Engineer: The target is a histidine triad nucleotide-binding protein from Eubacteriales: MTSYRIFEVDDVDCIFCKIVKGEIPSTKVYENDRVLAFKDIHPQAPVHIIVIPKEHIPDAEHINSENASILADIFLAIKEIAKLTGVNESGYRIINNCGKAAGQTVFHLHFHLLGGKSMSDSMV

The starting minibinder, 66 residues long, is: GRRRTIRRLLRVALRYFSPRIAEALVSRSAERGDPRAAAEVILQAGEFFGVPDIERLRRELEEALQ

In silico complex, binder last:
Amino acid sequence: MTSYRIFEVDDVDCIFCKIVKGEIPSTKVYENDRVLAFKDIHPQAPVHIIVIPKEHIPDAEHINSENASILADIFLAIKEIAKLTGVNESGYRIINNCGKAAGQTVFHLHFHLLGGKSMSDSMV
Amino acid sequence: GRRRTIRRLLRVALRYFSPRIAEALVSRSAERGDPRAAAEVILQAGEFFGVPDIERLRRELEEALQ
């Protein structure tokens, strides 16, 4: 059971916003004015990096014409991280989950960068 | 009271996260005296980072709120 309604009462208590502010420690891999990327603490692949906008955007459904440029910054960051980690040559998967049914549990837009192992072509 | 509930929630978080992370998860909600918000943040972290037994964590948080 999830407590989605409770989040709406207290939207400013986002764990990714806390990581951006330095309130929760993280192992940072990439950072610029608009984007932060950090290692997942329970990685599911040898390379498992979480890439986020510093601005709090809840999910992909909140991307609009005014903020869409953040997606270019995110994908450029992913390209640099893939090069730094070597998965640009071996291959990687980028995953964004939008909504509870898709497995989203933190309502701050984020992309998983996964690589460093063979992965099946199964999408689910 | 609320302060006692926040301390119980911190104790639950310490079972799954380091002291530094556990304290950060509750810090703002503790300042506001908002135990339900603190429980939400802890559950959010547990679900996202894939703690070993998310069902136990959820149950422990609900018990701490009572």
């Amino acid at each position: 059971m999830t407590s989605y309604r409770i989040f709406e009462v207290d939207d400013v208590d986002c764990i990714f916003c806390k990581i951006v502010k330095g309130e929760i420690p993280s192992t940072k891999v990439y950072e610029n004015d608009r984007v932060l990327a950090f290692k997942d603490i329970h990685p599911q692949a040898p390379v498992h990096i979480i890439v986020i906008p510093k601005e709090h955007i809840p999910d992909a459904e909140h991307i609009n014409s005014e903020n869409a440029s953040i997606l270019a910054d995110i994908f450029l960051a992913i390209k640099e991280i893939a090069k730094l980690t070597g998965v640009n040559e071996s291959g990687y998967r980028i995953i964004n989950n939008c909504g509870k049914a898709a497995g989203q549990t933190v309502f701050h837009l984020h992309f998983h960068l996964l690589g460093g192992k063979s992965m099946s072509d199964s999408m689910v | 009271g609320r302060r006692r509930t926040i301390r119980r929630l911190l104790r639950v978080a310490l079972r799954y996260f380091s002291p530094r992370i556990a304290e950060a998860l509750v810090s703002r909600s503790a300042e506001r005296g908002d135990p339900r918000a603190a429980a939400e943040v802890i559950l959010q972290a547990g679900e996202f980072f894939g703690v070993p037994d998310i069902e136990r964590l959820r149950r422990e948080l609900e018990e701490a709120l009572q």

Where does it sit?

Analyst: Its second and third helices cover a largely hydrophobic target patch that includes Ile15, Phe16, Ile24 and Ile41, with Asp13 alongside. All structures and outcomes here are computed predictions, not measurements.

Engineer: What is predicted for S27T/E47D/R58W?

Analyst: Unchanged. The pose shifts, and the binder's Trp58 finds target Tyr4 and Phe7. Position 47 stays against target Thr105, while 27 loses a faint contact with Lys18. Added contact need not bring a gain.

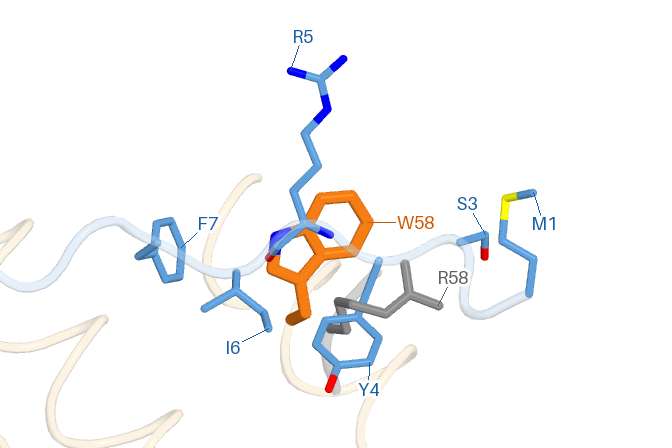
R58W near target Tyr4 and Phe7, with the old side chain gray, the new one orange and target residues blue. In every panel, a dashed line is a polar contact in that particular model; the text counts only contacts that most of the models share.

Engineer: Is L43E a predicted improvement or regression?

Analyst: Neither. Leucine and glutamate both lack steady target contact here, which probably makes the charge tolerable.

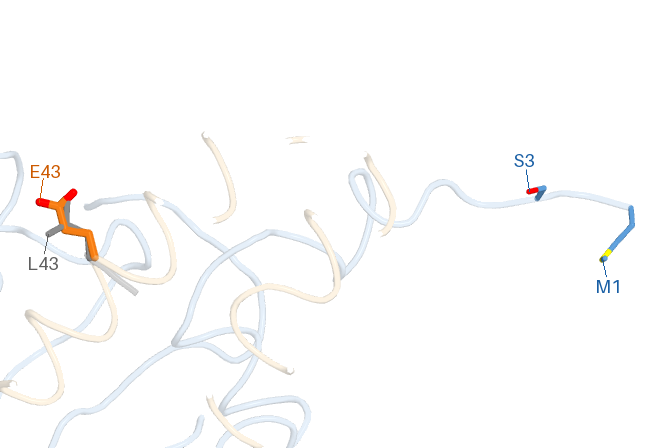
L43E with target Met1 and Ser3.

Engineer: What is expected of E40S/E47H/E62D?

Analyst: Probably improved binding, so this design becomes the incumbent. Ser40 and Asp62 now graze target Ile6 and Tyr4, respectively, and His47 keeps the Thr105 contact. In a shifted pose, binder Phe48 gains target Ile19 and Phe38 but loses Val106. Shedding negative charge may suit this patch, though no single replacement can be credited.

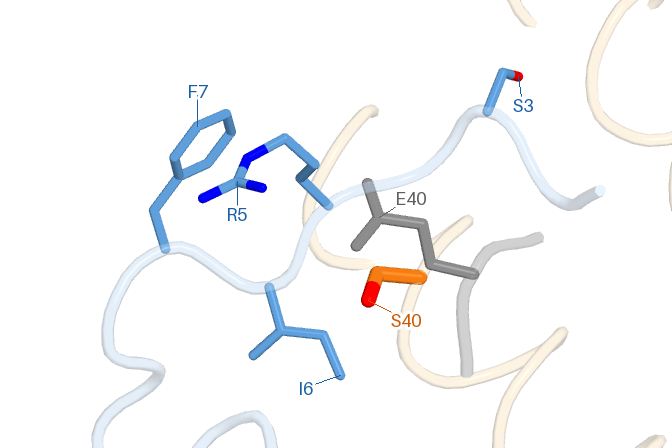
E40S with target Ser3, Arg5, Ile6 and Phe7.

Engineer: Is D62E modelled as tighter, looser or the same?

Analyst: The same. Restoring glutamate loses a marginal contact with target Tyr4, so Asp62 alone seems not to explain the preceding gain.

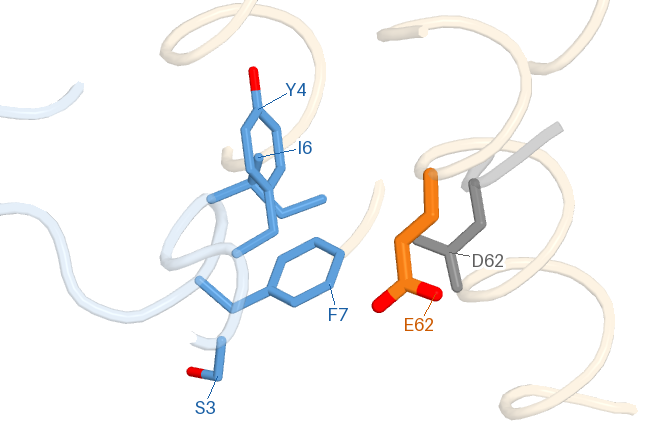
D62E with target Ser3, Tyr4, Ile6 and Phe7.

Engineer: Does S27A gain or lose predicted affinity?

Analyst: Neither. Serine and alanine both make no steady target contact, so the hydroxyl appears dispensable.

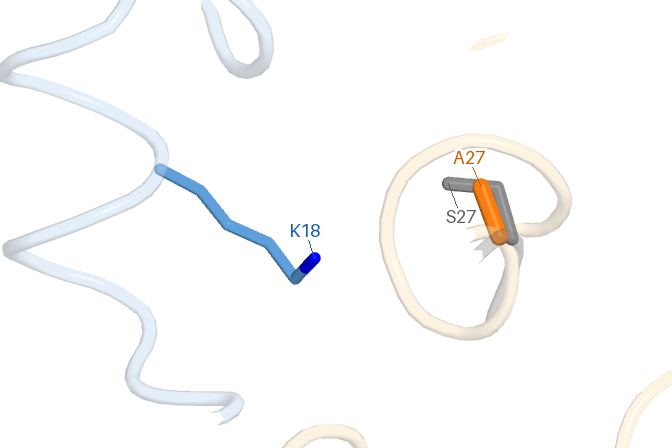
S27A with target Lys18.

Engineer: How would you sum up the prediction for L25R?

Analyst: A steep decline. Binder Leu25 rests against target Ile24, whereas arginine yields no reliable pose. A long, positive side chain plausibly clashes with that hydrophobic surface and nearby Lys18.

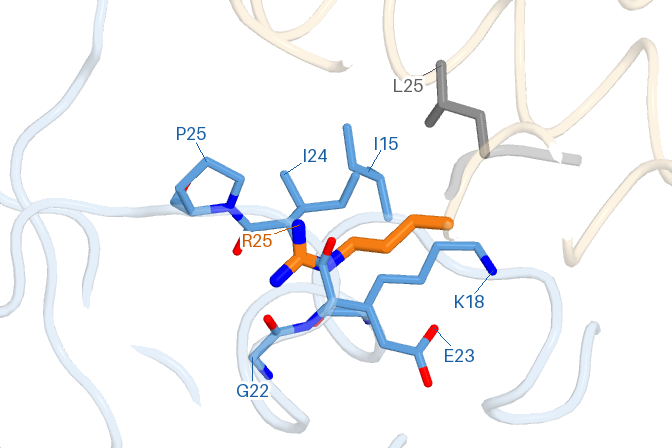
L25R laid onto the earlier pose, with target Ile15, Lys18 and Ile24.

Engineer: Does V41Y improve on the incumbent or regress?

Analyst: It is a large predicted regression. Valine lies against target Asp13, and with tyrosine the binder cannot be placed confidently. The ring probably needs more room than there is.

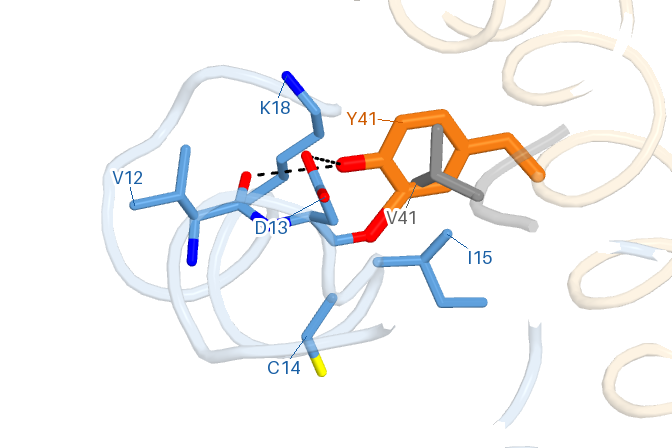
V41Y with target Asp13, Ile15 and Lys18.

Engineer: What is the expected outcome of A24P/L25I/F49W?

Analyst: Probably diminished binding. Pro24 loses alanine's backbone hydrogen bond to target Lys18. Ile25 still meets target Ile24, while Trp49 trades that residue for Ile15, keeping its Ile41 and His42 contacts. Proline may distort the helix, but the effects cannot be separated.

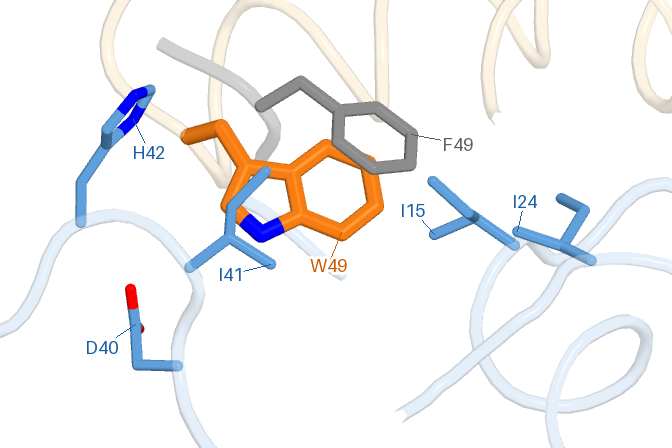
F49W with target Ile15, Ile24, Ile41 and His42.

Engineer: What is the computed verdict on F48N?

Analyst: Much looser. Phenylalanine sits among target Ile15, Phe16, Ile19, Phe38 and Ile41, and asparagine gives no dependable pose. A small polar amide presumably leaves this pocket underfilled.

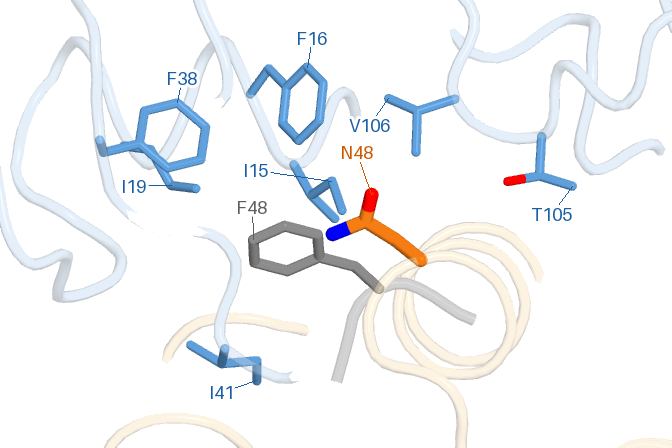
F48N with target Ile15, Phe16, Ile19, Phe38 and Ile41.

Engineer: Does R32D/G50L/D62W gain or lose affinity?

Analyst: It is predicted to lose affinity. Asp32 gives up arginine's salt bridge to target Asp13. The pose moves, with Leu50 brushing target Gln44 and Trp62 lying against Ser3 and Phe7. The charge reversal is a plausible cause, though it is not isolated.

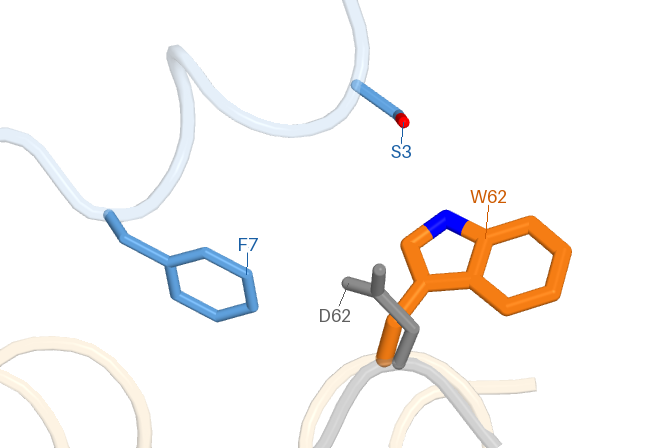
D62W with target Ser3 and Phe7, the old binder laid onto the new pose.

Engineer: Briefly, what is predicted for F48S?

Analyst: A severe decline. No trustworthy pose emerges. Serine is smaller still than asparagine and probably cannot replace the ring's hydrophobic packing.

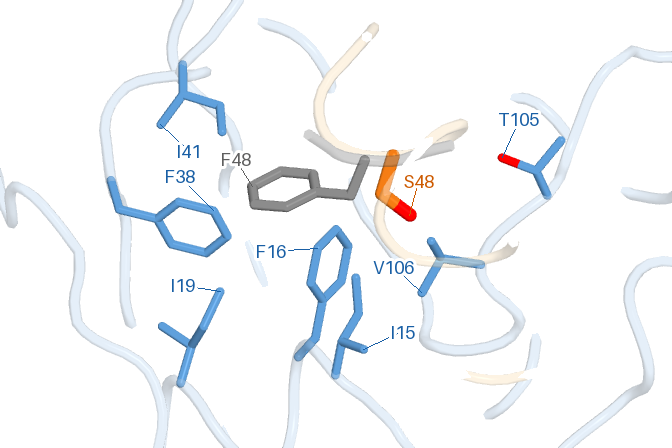
F48S with target Ile15, Phe16, Ile19, Phe38 and Ile41.

Engineer: Is A37G a modelled improvement or regression?

Analyst: Neither. Both residues only skim target Asp13, so the methyl seems to matter little. Binder Asp34 now approaches that like charge without evident cost.

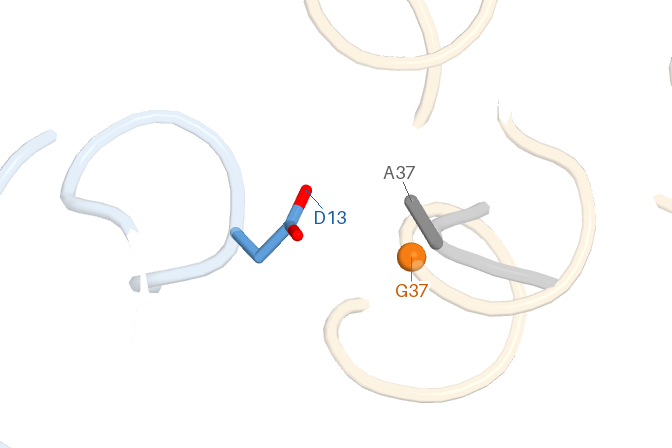
A37G with target Asp13.

Engineer: What should we expect from F48H?

Analyst: Probably unchanged binding. Histidine keeps target Ile15 and Phe16 but loses Ile19, Phe38 and Ile41. Given the asparagine and serine results, a flat ring seems to matter more than strict hydrophobicity.

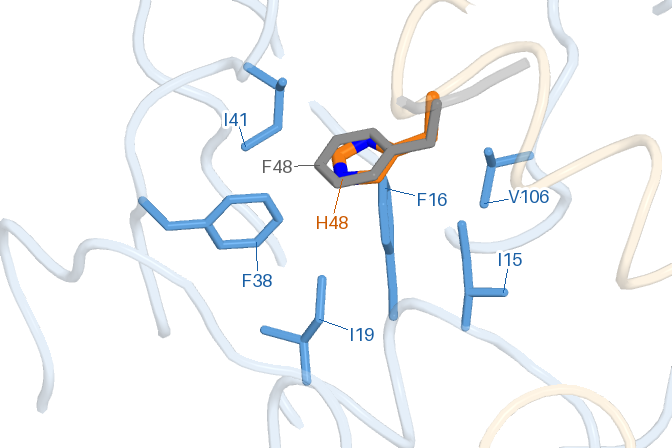
F48H with target Ile15, Phe16, Ile19, Phe38 and Ile41.

Engineer: Is F48Y predicted tighter, looser or the same?

Analyst: Tighter, and it becomes the incumbent. Tyrosine retains phenylalanine's pocket contacts and also reaches target Ile50. The slightly longer aromatic side chain probably fills the space better.

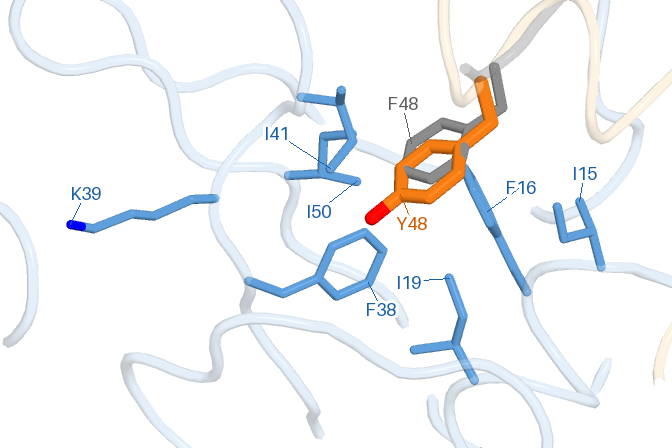
F48Y with target Ile15, Phe16, Ile19, Phe38, Ile41 and Ile50.

Engineer: Does L25I alone gain or lose affinity?

Analyst: It gains predicted affinity and is carried forward. Position 25 exchanges packing against target Ile24 for a backbone hydrogen bond to Lys18. Binder Gln44 gains contacts with target Ile6 and Val106 and bonds to Phe7's backbone. Isoleucine's branching may reseat the helices, a benefit unseen alongside Pro24 and Trp49.

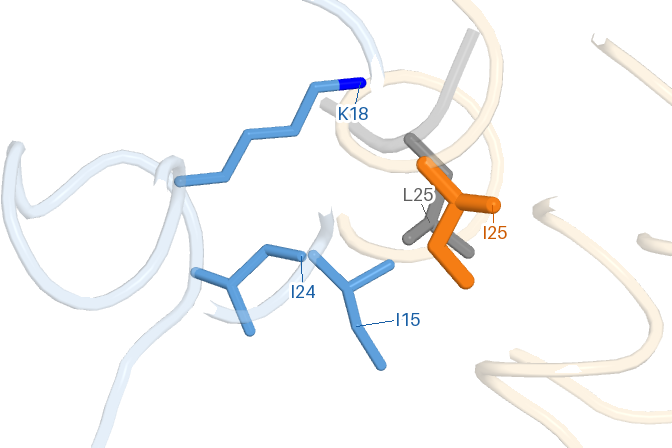
L25I with target Ile15, Lys18 and Ile24.

Engineer: What is predicted for D62E on this incumbent?

Analyst: Decline. Aspartate's light contact with target Ser3 disappears, while binder Arg28 gains a salt bridge to target Glu23. These contacts hardly explain the loss, but a previously neutral replacement now has a cost.

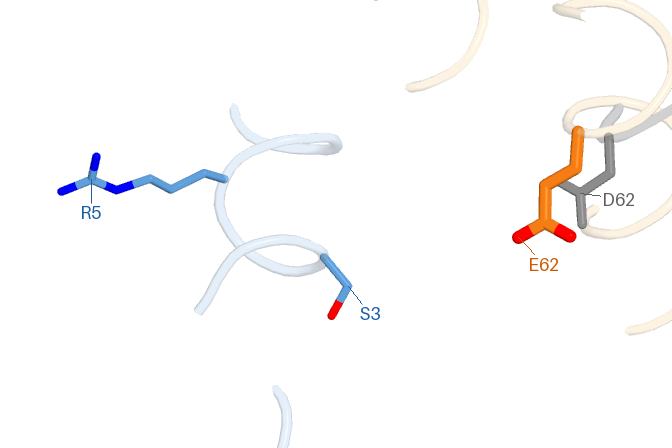
D62E with target Ser3 and Arg5.

Engineer: Is H47L/F49I/G50Q an improvement or a regression?

Analyst: A major predicted regression. Leu47 and Ile49 keep their predecessors' partners, and Gln50 leans more fully on target His42. Elsewhere, binder Ile25, Ser29 and Ser40 lose hydrogen bonds to target Lys18, Asp13 and Phe7, respectively, although Gln44 gains others. The replacements may jointly disturb how the helices sit.

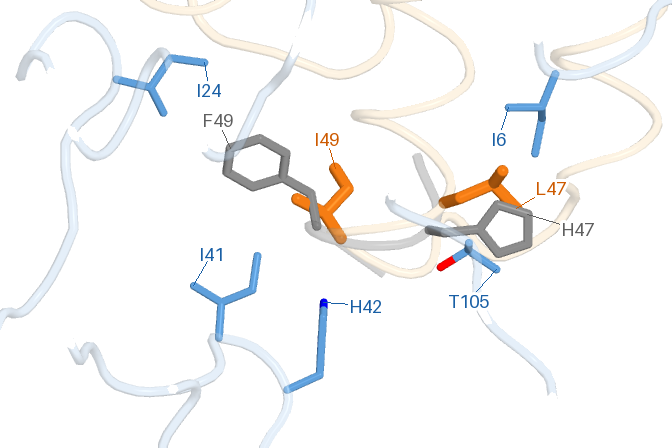
F49I and H47L with target Ile41, His42 and Thr105.

Engineer: What outcome is expected for I25W?

Analyst: Probably greatly diminished binding. Isoleucine's backbone bonds to target Lys18, but tryptophan gives no credible pose. Together with arginine, this suggests the position cannot take large side chains.

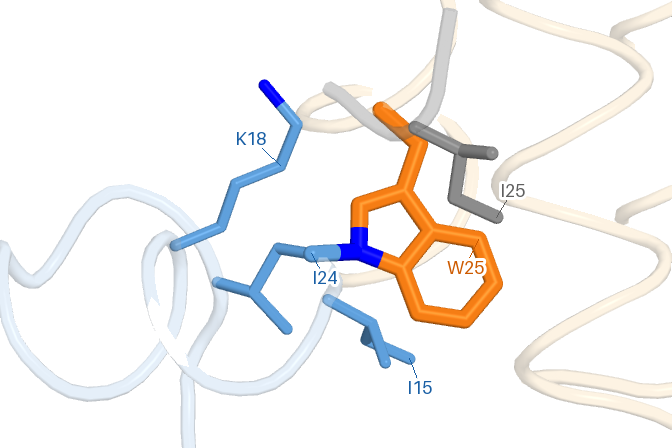
I25W with target Ile15, Lys18 and Ile24.

Engineer: What is the modelled verdict on A24Q?

Analyst: Far looser. Glutamine keeps the backbone bond to target Lys18 and adds contact with Glu23. However, binder Ile25 loses its Lys18 bond, Gln44 its bond to target Phe107, and Ala45 its packing against Ile15. The extra bulk may push the helices out of place.

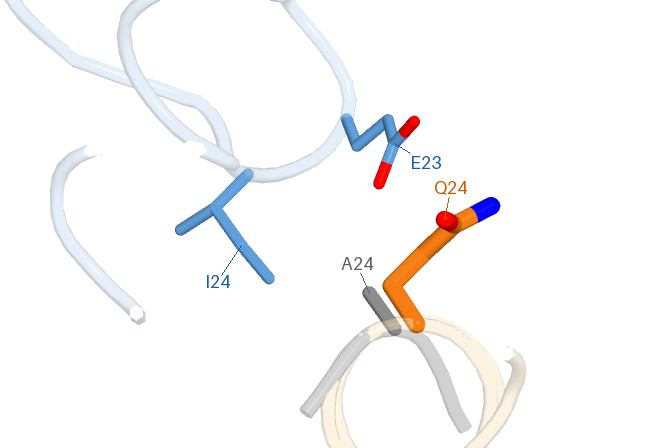
A24Q with target Glu23 and Ile24.

Engineer: Which design comes out best overall?

Analyst: The one carrying L25I/E40S/E47H/F48Y/E62D, predicted to bind far better than the start, with a confidently modelled interface: GRRRTIRRLLRVALRYFSPRIAEAIVSRSAERGDPRAAASVILQAGHYFGVPDIERLRRELDEALQ

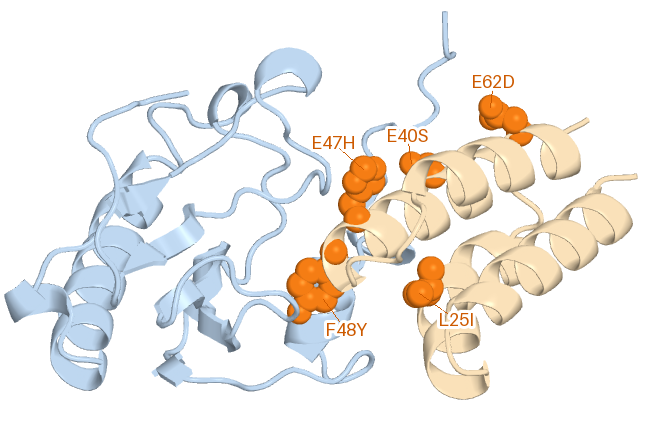
The final complex, with the target pale blue, the binder pale orange and side chains that differ from the start as orange spheres.

Engineer: What does this target want from a binder?

Analyst: The predictions favor an aromatic ring at binder position 48, with tyrosine the best of those tried, in the pocket lined by target Ile15, Phe16, Ile19, Phe38, Ile41 and Ile50. They favor compact residues nearby: alanine at 24 and isoleucine at 25, whose backbones bond to target Lys18, and valine at 41.

The best design also pairs Arg32 with target Asp13, sets Phe49 against target Ile41 and His42, and uses Ser40 and Gln44 to bond to the target's backbone, though these roles are not tested singly. Aspartate is preferred to glutamate at 62 in this design, while 27, 37 and 43 tolerate the replacements tried on earlier ones. The predictions argue against small polar residues at 48, bulky ones at 24, 25 or 41, and, less certainly, proline at 24 or a negative charge at 32.